# Shaping a minibinder against a PilZ domain protein

Our target is a PilZ domain-containing protein from a Gammaproteobacteria bacterium, or possibly one domain of it: MTTERRLYPRHSLSCALRVIDRQGTPRDATSCDVSIVGLSLYMGRADVVALAQGGSILTPGDAFEVDLPTAGMAAGNRPLRLDCRVRHVRRLSLERYLIGVLFADPGETELARLEALLGRISDGRLV

We start from this minibinder of 94 residues: SQRLYSRIAQELARELDEGGLYDVFEELPEELQQAFNEELARQADSPRPSAREIQAAFERAIRESSLSGEEKRRFLRFAARLGRALERVIRAQQ

The two are predicted to dock like this:
Amino acid sequence: MTTERRLYPRHSLSCALRVIDRQGTPRDATSCDVSIVGLSLYMGRADVVALAQGGSILTPGDAFEVDLPTAGMAAGNRPLRLDCRVRHVRRLSLERYLIGVLFADPGETELARLEALLGRISDGRLV
Amino acid sequence: SQRLYSRIAQELARELDEGGLYDVFEELPEELQQAFNEELARQADSPRPSAREIQAAFERAIRESSLSGEEKRRFLRFAARLGRALERVIRAQQ
Repeated sequence: MTTERRLYPRHSLSCALRVIDRQGTPRDATSCDVSIVGLSLYMGRADVVALAQGGSILTPGDAFEVDLPTAGMAAGNRPLRLDCRVRHVRRLSLERYLIGVLFADPGETELARLEALLGRISDGRLV
Repeated sequence: SQRLYSRIAQELARELDEGGLYDVFEELPEELQQAFNEELARQADSPRPSAREIQAAFERAIRESSLSGEEKRRFLRFAARLGRALERVIRAQQ
């Protein structure tokens, strides 16, 4: 297997996922990519406003949780919920944002599941 | 080990982001990112991971690249900061 390696290998993962707002309410988002350290998400304006903690929209340092898809993995009926911290916010249009996040302190079980997910994506074995 | 690699990568990403350097790493030519990651993976599998060896491998890749002299000097300065962050991160895992 000749896999190109980066510090943080990014895998294309264009899929629907959930972000969890500060009230615990899930909101739909779409991933752009994922790595062992973080991911990029597309969001609409209503979501970046709703997830904001200190400003009028999401800003670096704000936090939220994401649920990553786990279908086809061991214990795949449990969501992989990860704490995220916003690294940057880029507005693509009036109503579309690209949000870069880093995962915050995943536990051993969460990290193992993330490693497995990335291995499946890298192998082209998404369910 | 895979787990040690993952922990180092995550802690380094946090350190770089806090220092305002995460985007610098992301802007590196792909071959330089790859050289760094290959040595990081090698060191994560070693009994005594060394930030110095990772920095040295990264610096060698920069010097051997086709980048301009100005770009090489810029990325060598970044490599020194990256090495110091790596030293803190690796030490914290011991």

Let's walk around the site. The target offers nonpolar side chains at Ile36, Val37, Leu102, Pro106 and Leu111. It also presents the acidic Glu108 and Glu115 on a helix, the basic Arg87 on a strand, and a loop near its N terminus carrying Arg6, Leu7, Tyr8 and Arg10. The binder meets this surface mainly with its first two helices.

Every structure and outcome here is computed, with effects judged by comparing predicted interfaces, and nothing is measured. Each step alters the best design so far, which I call the incumbent, and a change carries forward only if it comes out ahead.

## 1. Y22F

With Y22F, we get a binder predicted to be as effective as the incumbent. The binder's Tyr22, on helix 2, rests against the target's Arg87 and Leu102. Phenylalanine keeps those partners and also reaches the target's Tyr8. That suggests the ring does the work here and the hydroxyl is dispensable. A tie leaves the starting design in place.

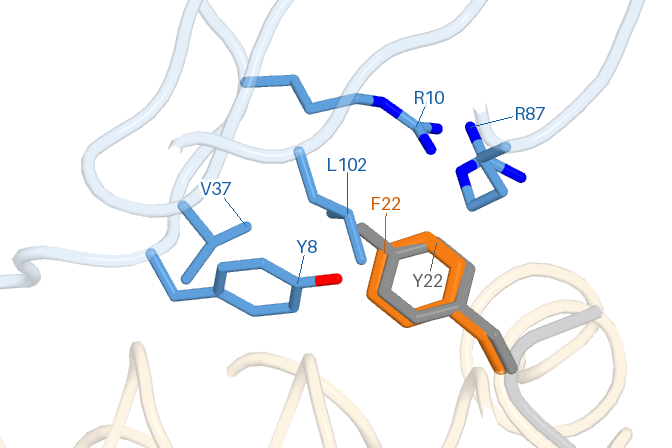
Y22F beside the target's Tyr8, Arg87 and Leu102, with the old side chain in gray, the new one in orange and target residues in blue. Throughout, dashed lines are the polar contacts of just the one model drawn; some don't hold up in repeat predictions, and the text doesn't count them.

## 2. R3V

After R3V, the modelled interface is plausibly less stable. Arg3, on the binder's first helix, forms salt bridges with the target's Glu108 and Glu115 while lying against Leu111 and Ala112. Valine only grazes Glu115. A short, uncharged side chain probably can replace neither the charge pairing nor the reach of arginine, so we keep Arg3.

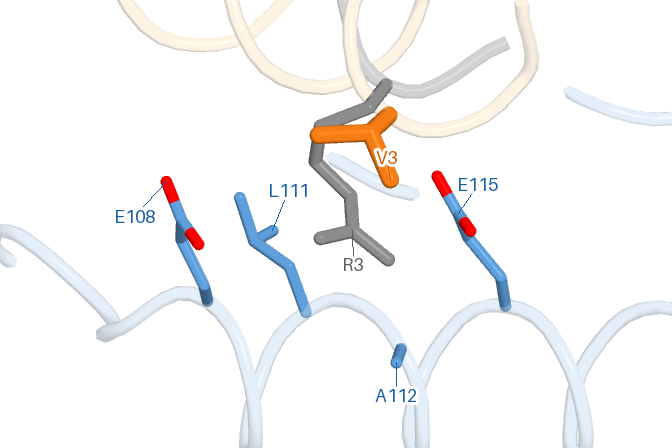
R3V with the target's Glu108, Leu111, Ala112 and Glu115.

## 3. R7F/E30W/A41M

R7F/E30W/A41M is predicted to impair binding severely. In the incumbent, Arg7 hydrogen bonds to the backbone of the target's Pro106, pairs with Glu108 and leans on Leu111. The binder's Glu30 and Ala41 have no lasting contact with the target.

The variant cannot be placed reliably, so we have no new contacts to read. Losing Arg7 is the natural suspect, since phenylalanine offers neither a charge nor a side-chain hydrogen bond, but the three changes arrive together and we cannot divide the blame.

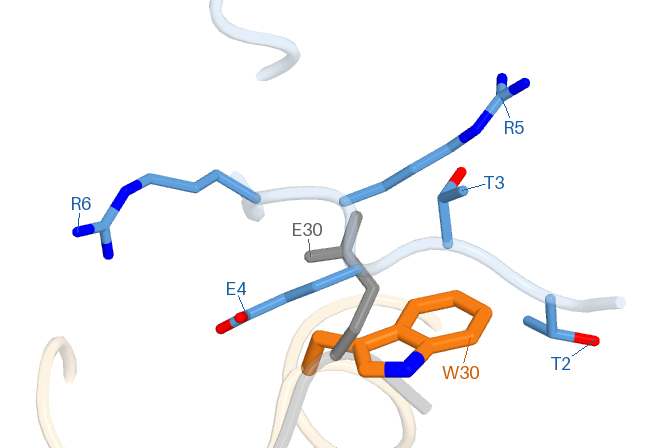
E30W, one of this step's changes, beside the target's Thr2 through Arg6.

## 4. Q33M

The Q33M variant keeps the predicted binding strength of the incumbent. Gln33, on binder helix 3, just brushes the target's Arg6, whereas methionine settles against Tyr8. The binder's Tyr5 also gains contacts along that loop, while its Gln10 loses the target's Val37 and its Asp17 loses a salt bridge to the target's Arg85. These shifts may cancel, or may each matter little.

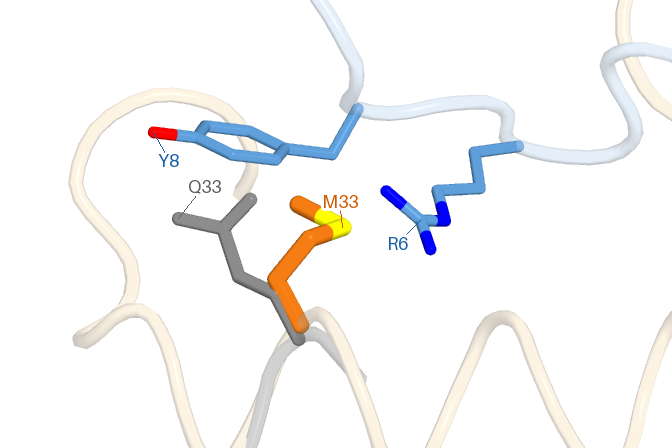
Q33M with the target's Arg6 and Tyr8.

## 5. Q34H

Q34H gives an equally effective binder in the prediction. The binder's Gln34 skims the target's Glu4 and Arg5, and histidine holds no regular contact at all. A salt bridge appears elsewhere, between the binder's Asp45 and the target's Arg5, without any net benefit. Position 34 looks peripheral.

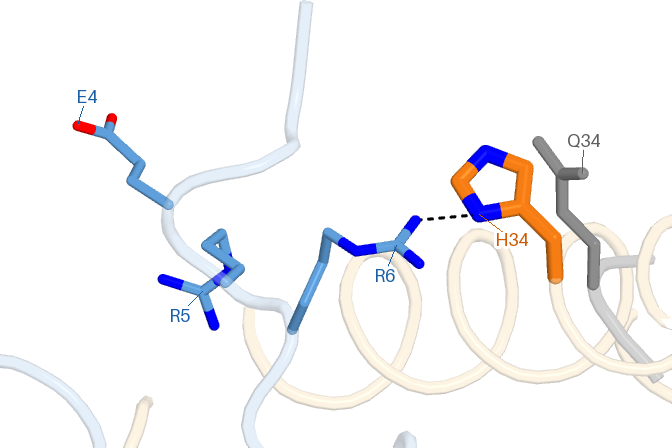
Q34H near the target's Glu4, Arg5 and Arg6.

## 6. A13V

With A13V, the computed interface is likely less stable. Ala13, on binder helix 1, sits against the target's Val37, and valine touches Leu102 as well. Nearby, the binder's Asp17 switches its salt bridge from the target's Arg85 to Arg87.

So we see more packing and a poorer result, which the contacts alone don't explain. Perhaps the branched valine crowds a close approach, or perhaps its lower preference for helices is the cost. Alanine stays.

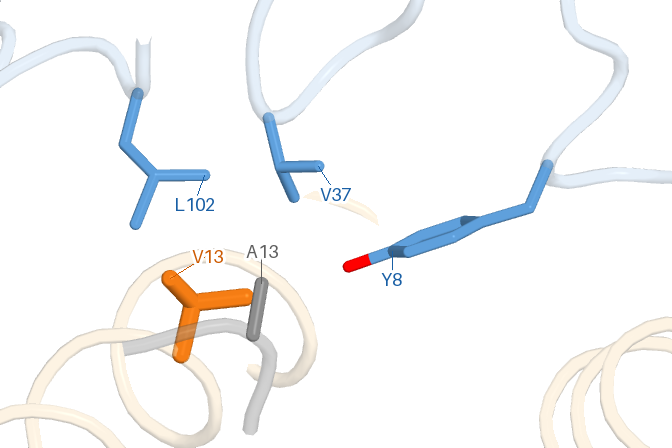
A13V with the target's Tyr8, Val37 and Leu102.

## 7. F36G

F36G probably impairs binding, according to the prediction. Neither the binder's Phe36 nor the glycine replacing it holds on to the target, so the effect seems indirect. Removing a large ring may leave a hole within the binder, and glycine may loosen helix 3. We keep the phenylalanine.

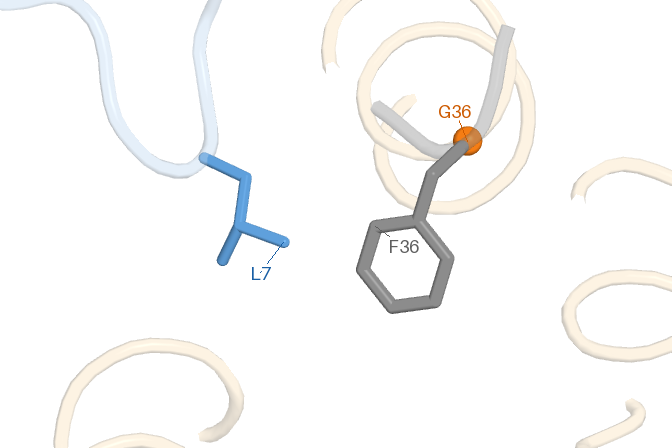
F36G with the target's Leu7.

## 8. E30D

The interaction made by the E30D variant is expected to be as strong as the incumbent's. This change on binder helix 3 shortens the side chain and preserves its negative charge. Neither version engages the target consistently, and the other contacts stay as they are.

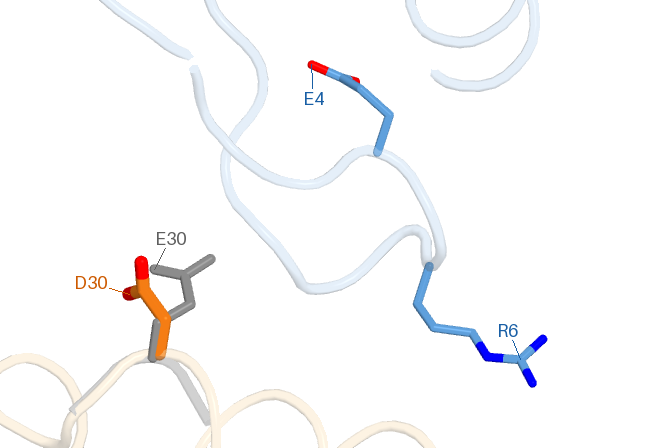
E30D near the target's Glu4 and Arg6.

## 9. Q93H

As a variant of the incumbent, Q93H is predicted to bind equally well. We are at the far end of binder helix 5, where both glutamine and histidine lie away from the target, so the interface presumably has little to respond to.

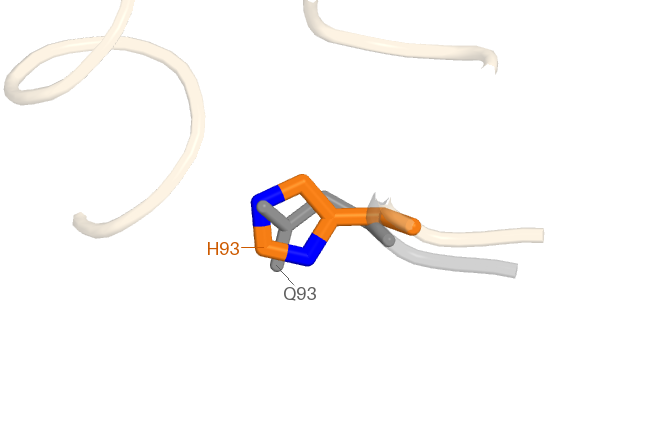
Q93H, with no target residue close enough to be drawn.

## 10. Q34V

After Q34V, the modelled interface is plausibly as stable as before. Like histidine, valine gives up the faint contact with the target's Glu4 and Arg5. The binder's Gln10 also slips off the target's Val37, and its Asp17 parts from the target's Arg85. We saw those same losses in the tie at step 4, which suggests neither contact is essential.

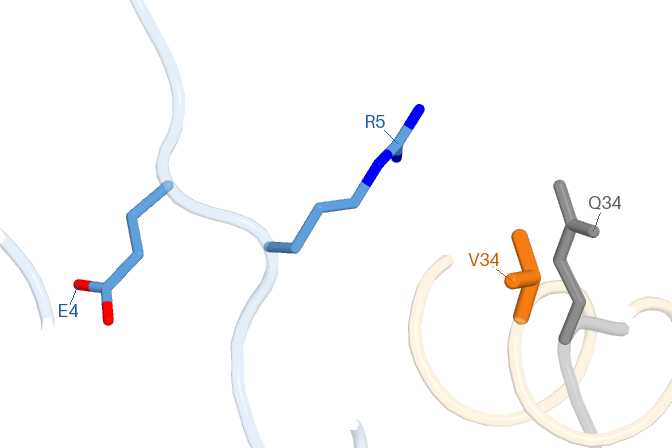
Q34V beside the target's Glu4 and Arg5.

## 11. Y5W

Y5W is expected to weaken binding. The binder's Tyr5 hydrogen bonds to the backbone of the target's Leu7. Tryptophan trades that bond for packing against Leu7. The binder's Ala9 and Leu40 now touch Leu7 too, and the backbone of Ala9 bonds to the target's Tyr8.

Once again, added contacts bring no gain. The cost may lie in the lost hydrogen bond or in fitting a larger ring against this loop. Tyrosine stays.

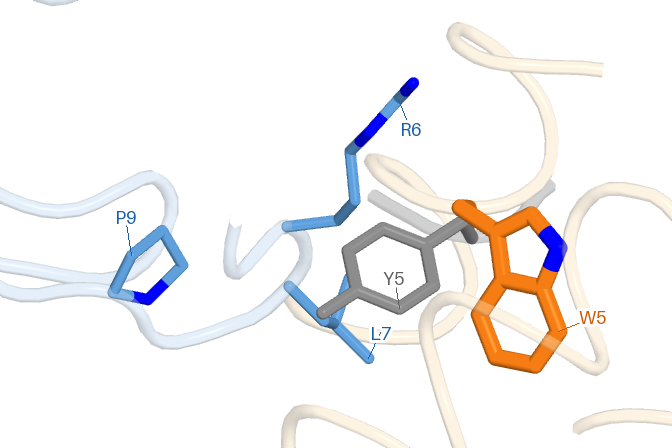
Y5W with the target's Arg6, Leu7 and Pro9.

## 12. R7L/A13K/E26I

The R7L/A13K/E26I variant loses a great deal of predicted strength against the incumbent. It has no dependable position on the target, so we reason from the old contacts. Leucine cannot reproduce the polar bonds from the binder's Arg7 to the target's Pro106 and Glu108. Lysine puts a long, charged chain where the binder's Ala13 meets the target's Val37. Isoleucine removes the salt bridge from the binder's Glu26 to the target's Arg10. Any of these could hurt, and this step cannot separate them.

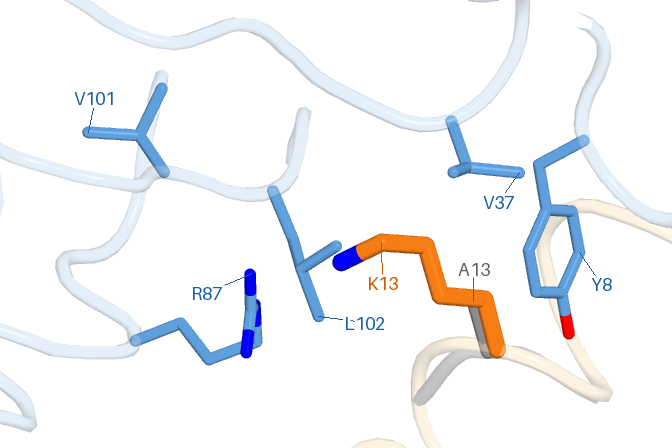
A13K, with the variant laid onto the earlier design's pose, near the target's Val37, Arg87 and Leu102.

## 13. V24A

V24A yields a binder computed to be as effective as the incumbent. Its neighbours on helix 2, Asp23 and Glu26, pair with target arginines, but position 24 is out of the target's reach as either valine or alanine. The binder apparently tolerates the smaller side chain.

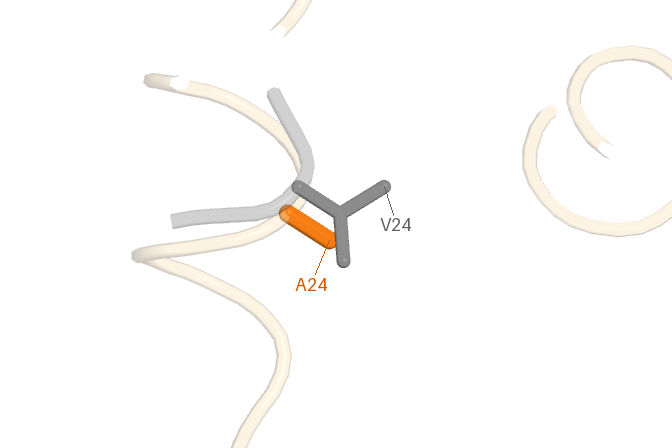
V24A, with no target residue near enough to show.

## 14. Q10R

After Q10R, the predicted interface is far less stable. The binder's Gln10 hydrogen bonds to the backbone of the target's Ile36 and nestles against Val37 and Pro106. With arginine, no convincing arrangement of the complex emerges. These surroundings are largely nonpolar, so a longer side chain carrying a full charge is probably hard to accommodate.

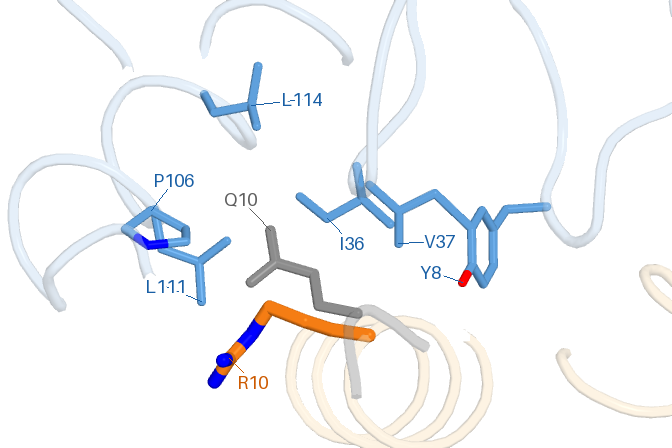
Q10R among the target's Ile36, Val37, Pro106 and Leu111.

## 15. S6Y

S6Y is predicted to damage binding badly. The binder's Ser6 tucks against the target's Ile36 and Leu111 and hydrogen bonds to Glu115. The tyrosine variant's placement is too uncertain to give contacts. Tyrosine still has a hydroxyl, but carries it beyond a bulky ring, and my reading is that helix 1 lies too close to the target to make room.

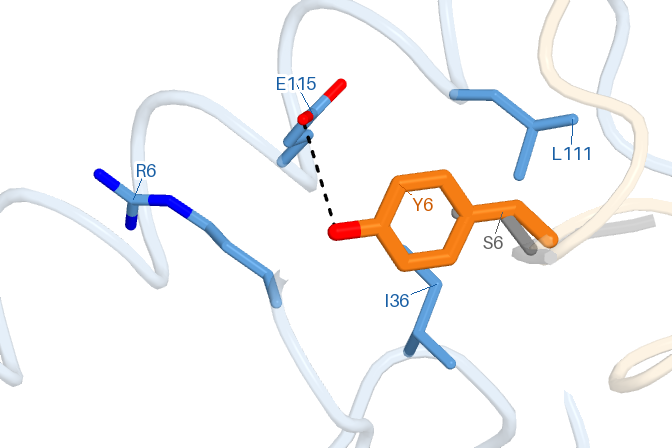
S6Y with the target's Ile36, Leu111 and Glu115.

## 16. E11G

The interaction made by the E11G variant gains predicted strength over the incumbent. The binder's Glu11 sits near the target's Asp105, negative charge beside negative charge. Glycine makes no lasting contact, so relief of that repulsion is the likely benefit, though we haven't shown that glycine is the best replacement. The gain comes even as the binder's Asp17 loses its bridge to the target's Arg85. E11G carries forward as our new incumbent.

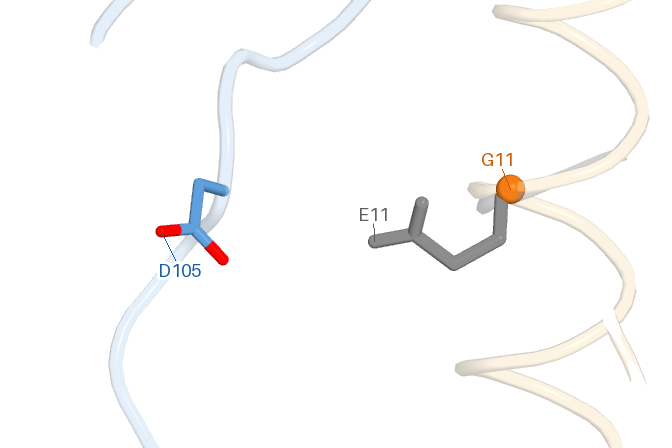
E11G beside the target's Asp105.

## 17. F58L/E70A/A85K

Added to that incumbent, F58L/E70A/A85K makes a stronger binder in the prediction. Position 58 lies on binder helix 4, and positions 70 and 85 on helix 5. None is in sustained contact with the target before or after, so the contacts offer no explanation. The binder's internal packing or surface charge might be involved, but no single change can take the credit. All three carry forward alongside E11G.

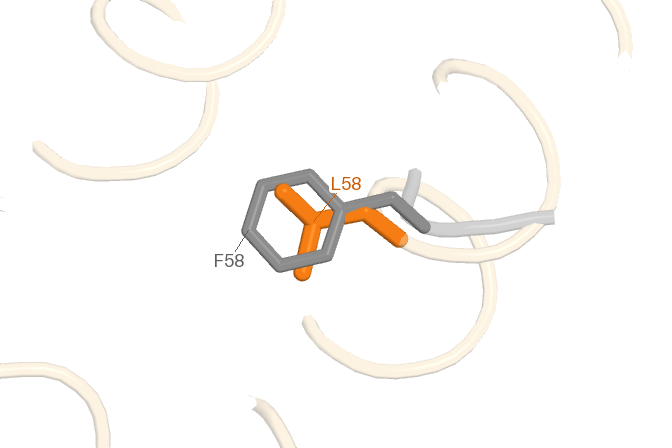
F58L, one of this step's changes, with no target residue within drawing distance.

## 18. Q10L

After Q10L, the modelled interface is plausibly more stable. Leucine gives up glutamine's hydrogen bond to the backbone of the target's Ile36, keeps the packing against Val37 and Pro106, and adds Leu111.

Compare this with arginine at the same position. Both results fit a patch that prefers a nonpolar side chain, where burying leucine is worth more than the hydrogen bond it replaces. Q10L carries forward.

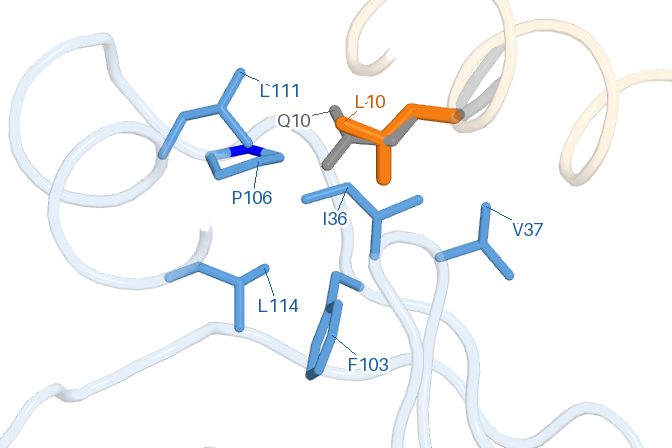
Q10L among the target's Ile36, Val37, Pro106 and Leu111.

## What this target wants

Our best design carries Q10L/E11G/F58L/E70A/A85K. Its interface is modelled with confidence, and it is predicted to bind far better than the start.

Here is its sequence: SQRLYSRIALGLARELDEGGLYDVFEELPEELQQAFNEELARQADSPRPSAREIQAALERAIRESSLSGAEKRRFLRFAARLGRKLERVIRAQQ

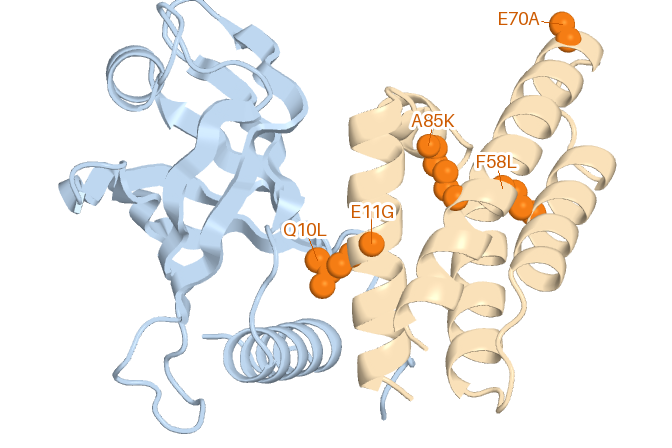
The whole final complex, with the target in pale blue, the binder in pale orange and the side chains that differ from the start as orange spheres.

The predictions favor a binder whose first helix carries the interface. Arginine at position 3 pairs with the target's Glu108 and Glu115. Arginine at position 7 engages Glu108 and the Pro106 backbone, although we never change it alone. Leucine at position 10 covers the target's Val37, Pro106 and Leu111. Positions 6 and 13 do best small, as serine and alanine, and position 11 does better without an acid facing the target's Asp105. At position 5, tyrosine is preferred to tryptophan. In the final design it simply rests on the target's Leu7, so fit may matter more than its hydrogen bond.

Helix 2 supplies support, with an aromatic ring at position 22 against the target's Arg87 and Leu102, and acids at positions 23 and 26 to meet the target's Arg87 and Arg10. The binder's Phe25 and Asn37, both untested, lie against the target's Tyr8. Away from the interface, the predictions favor keeping the binder's Phe36 and taking F58L/E70A/A85K as a set.

What they discourage is trimming away the binder's Arg3, adding bulk at positions 5, 6 or 13, and placing a positive charge at position 10, where this target appears to want a well-fitted nonpolar side chain.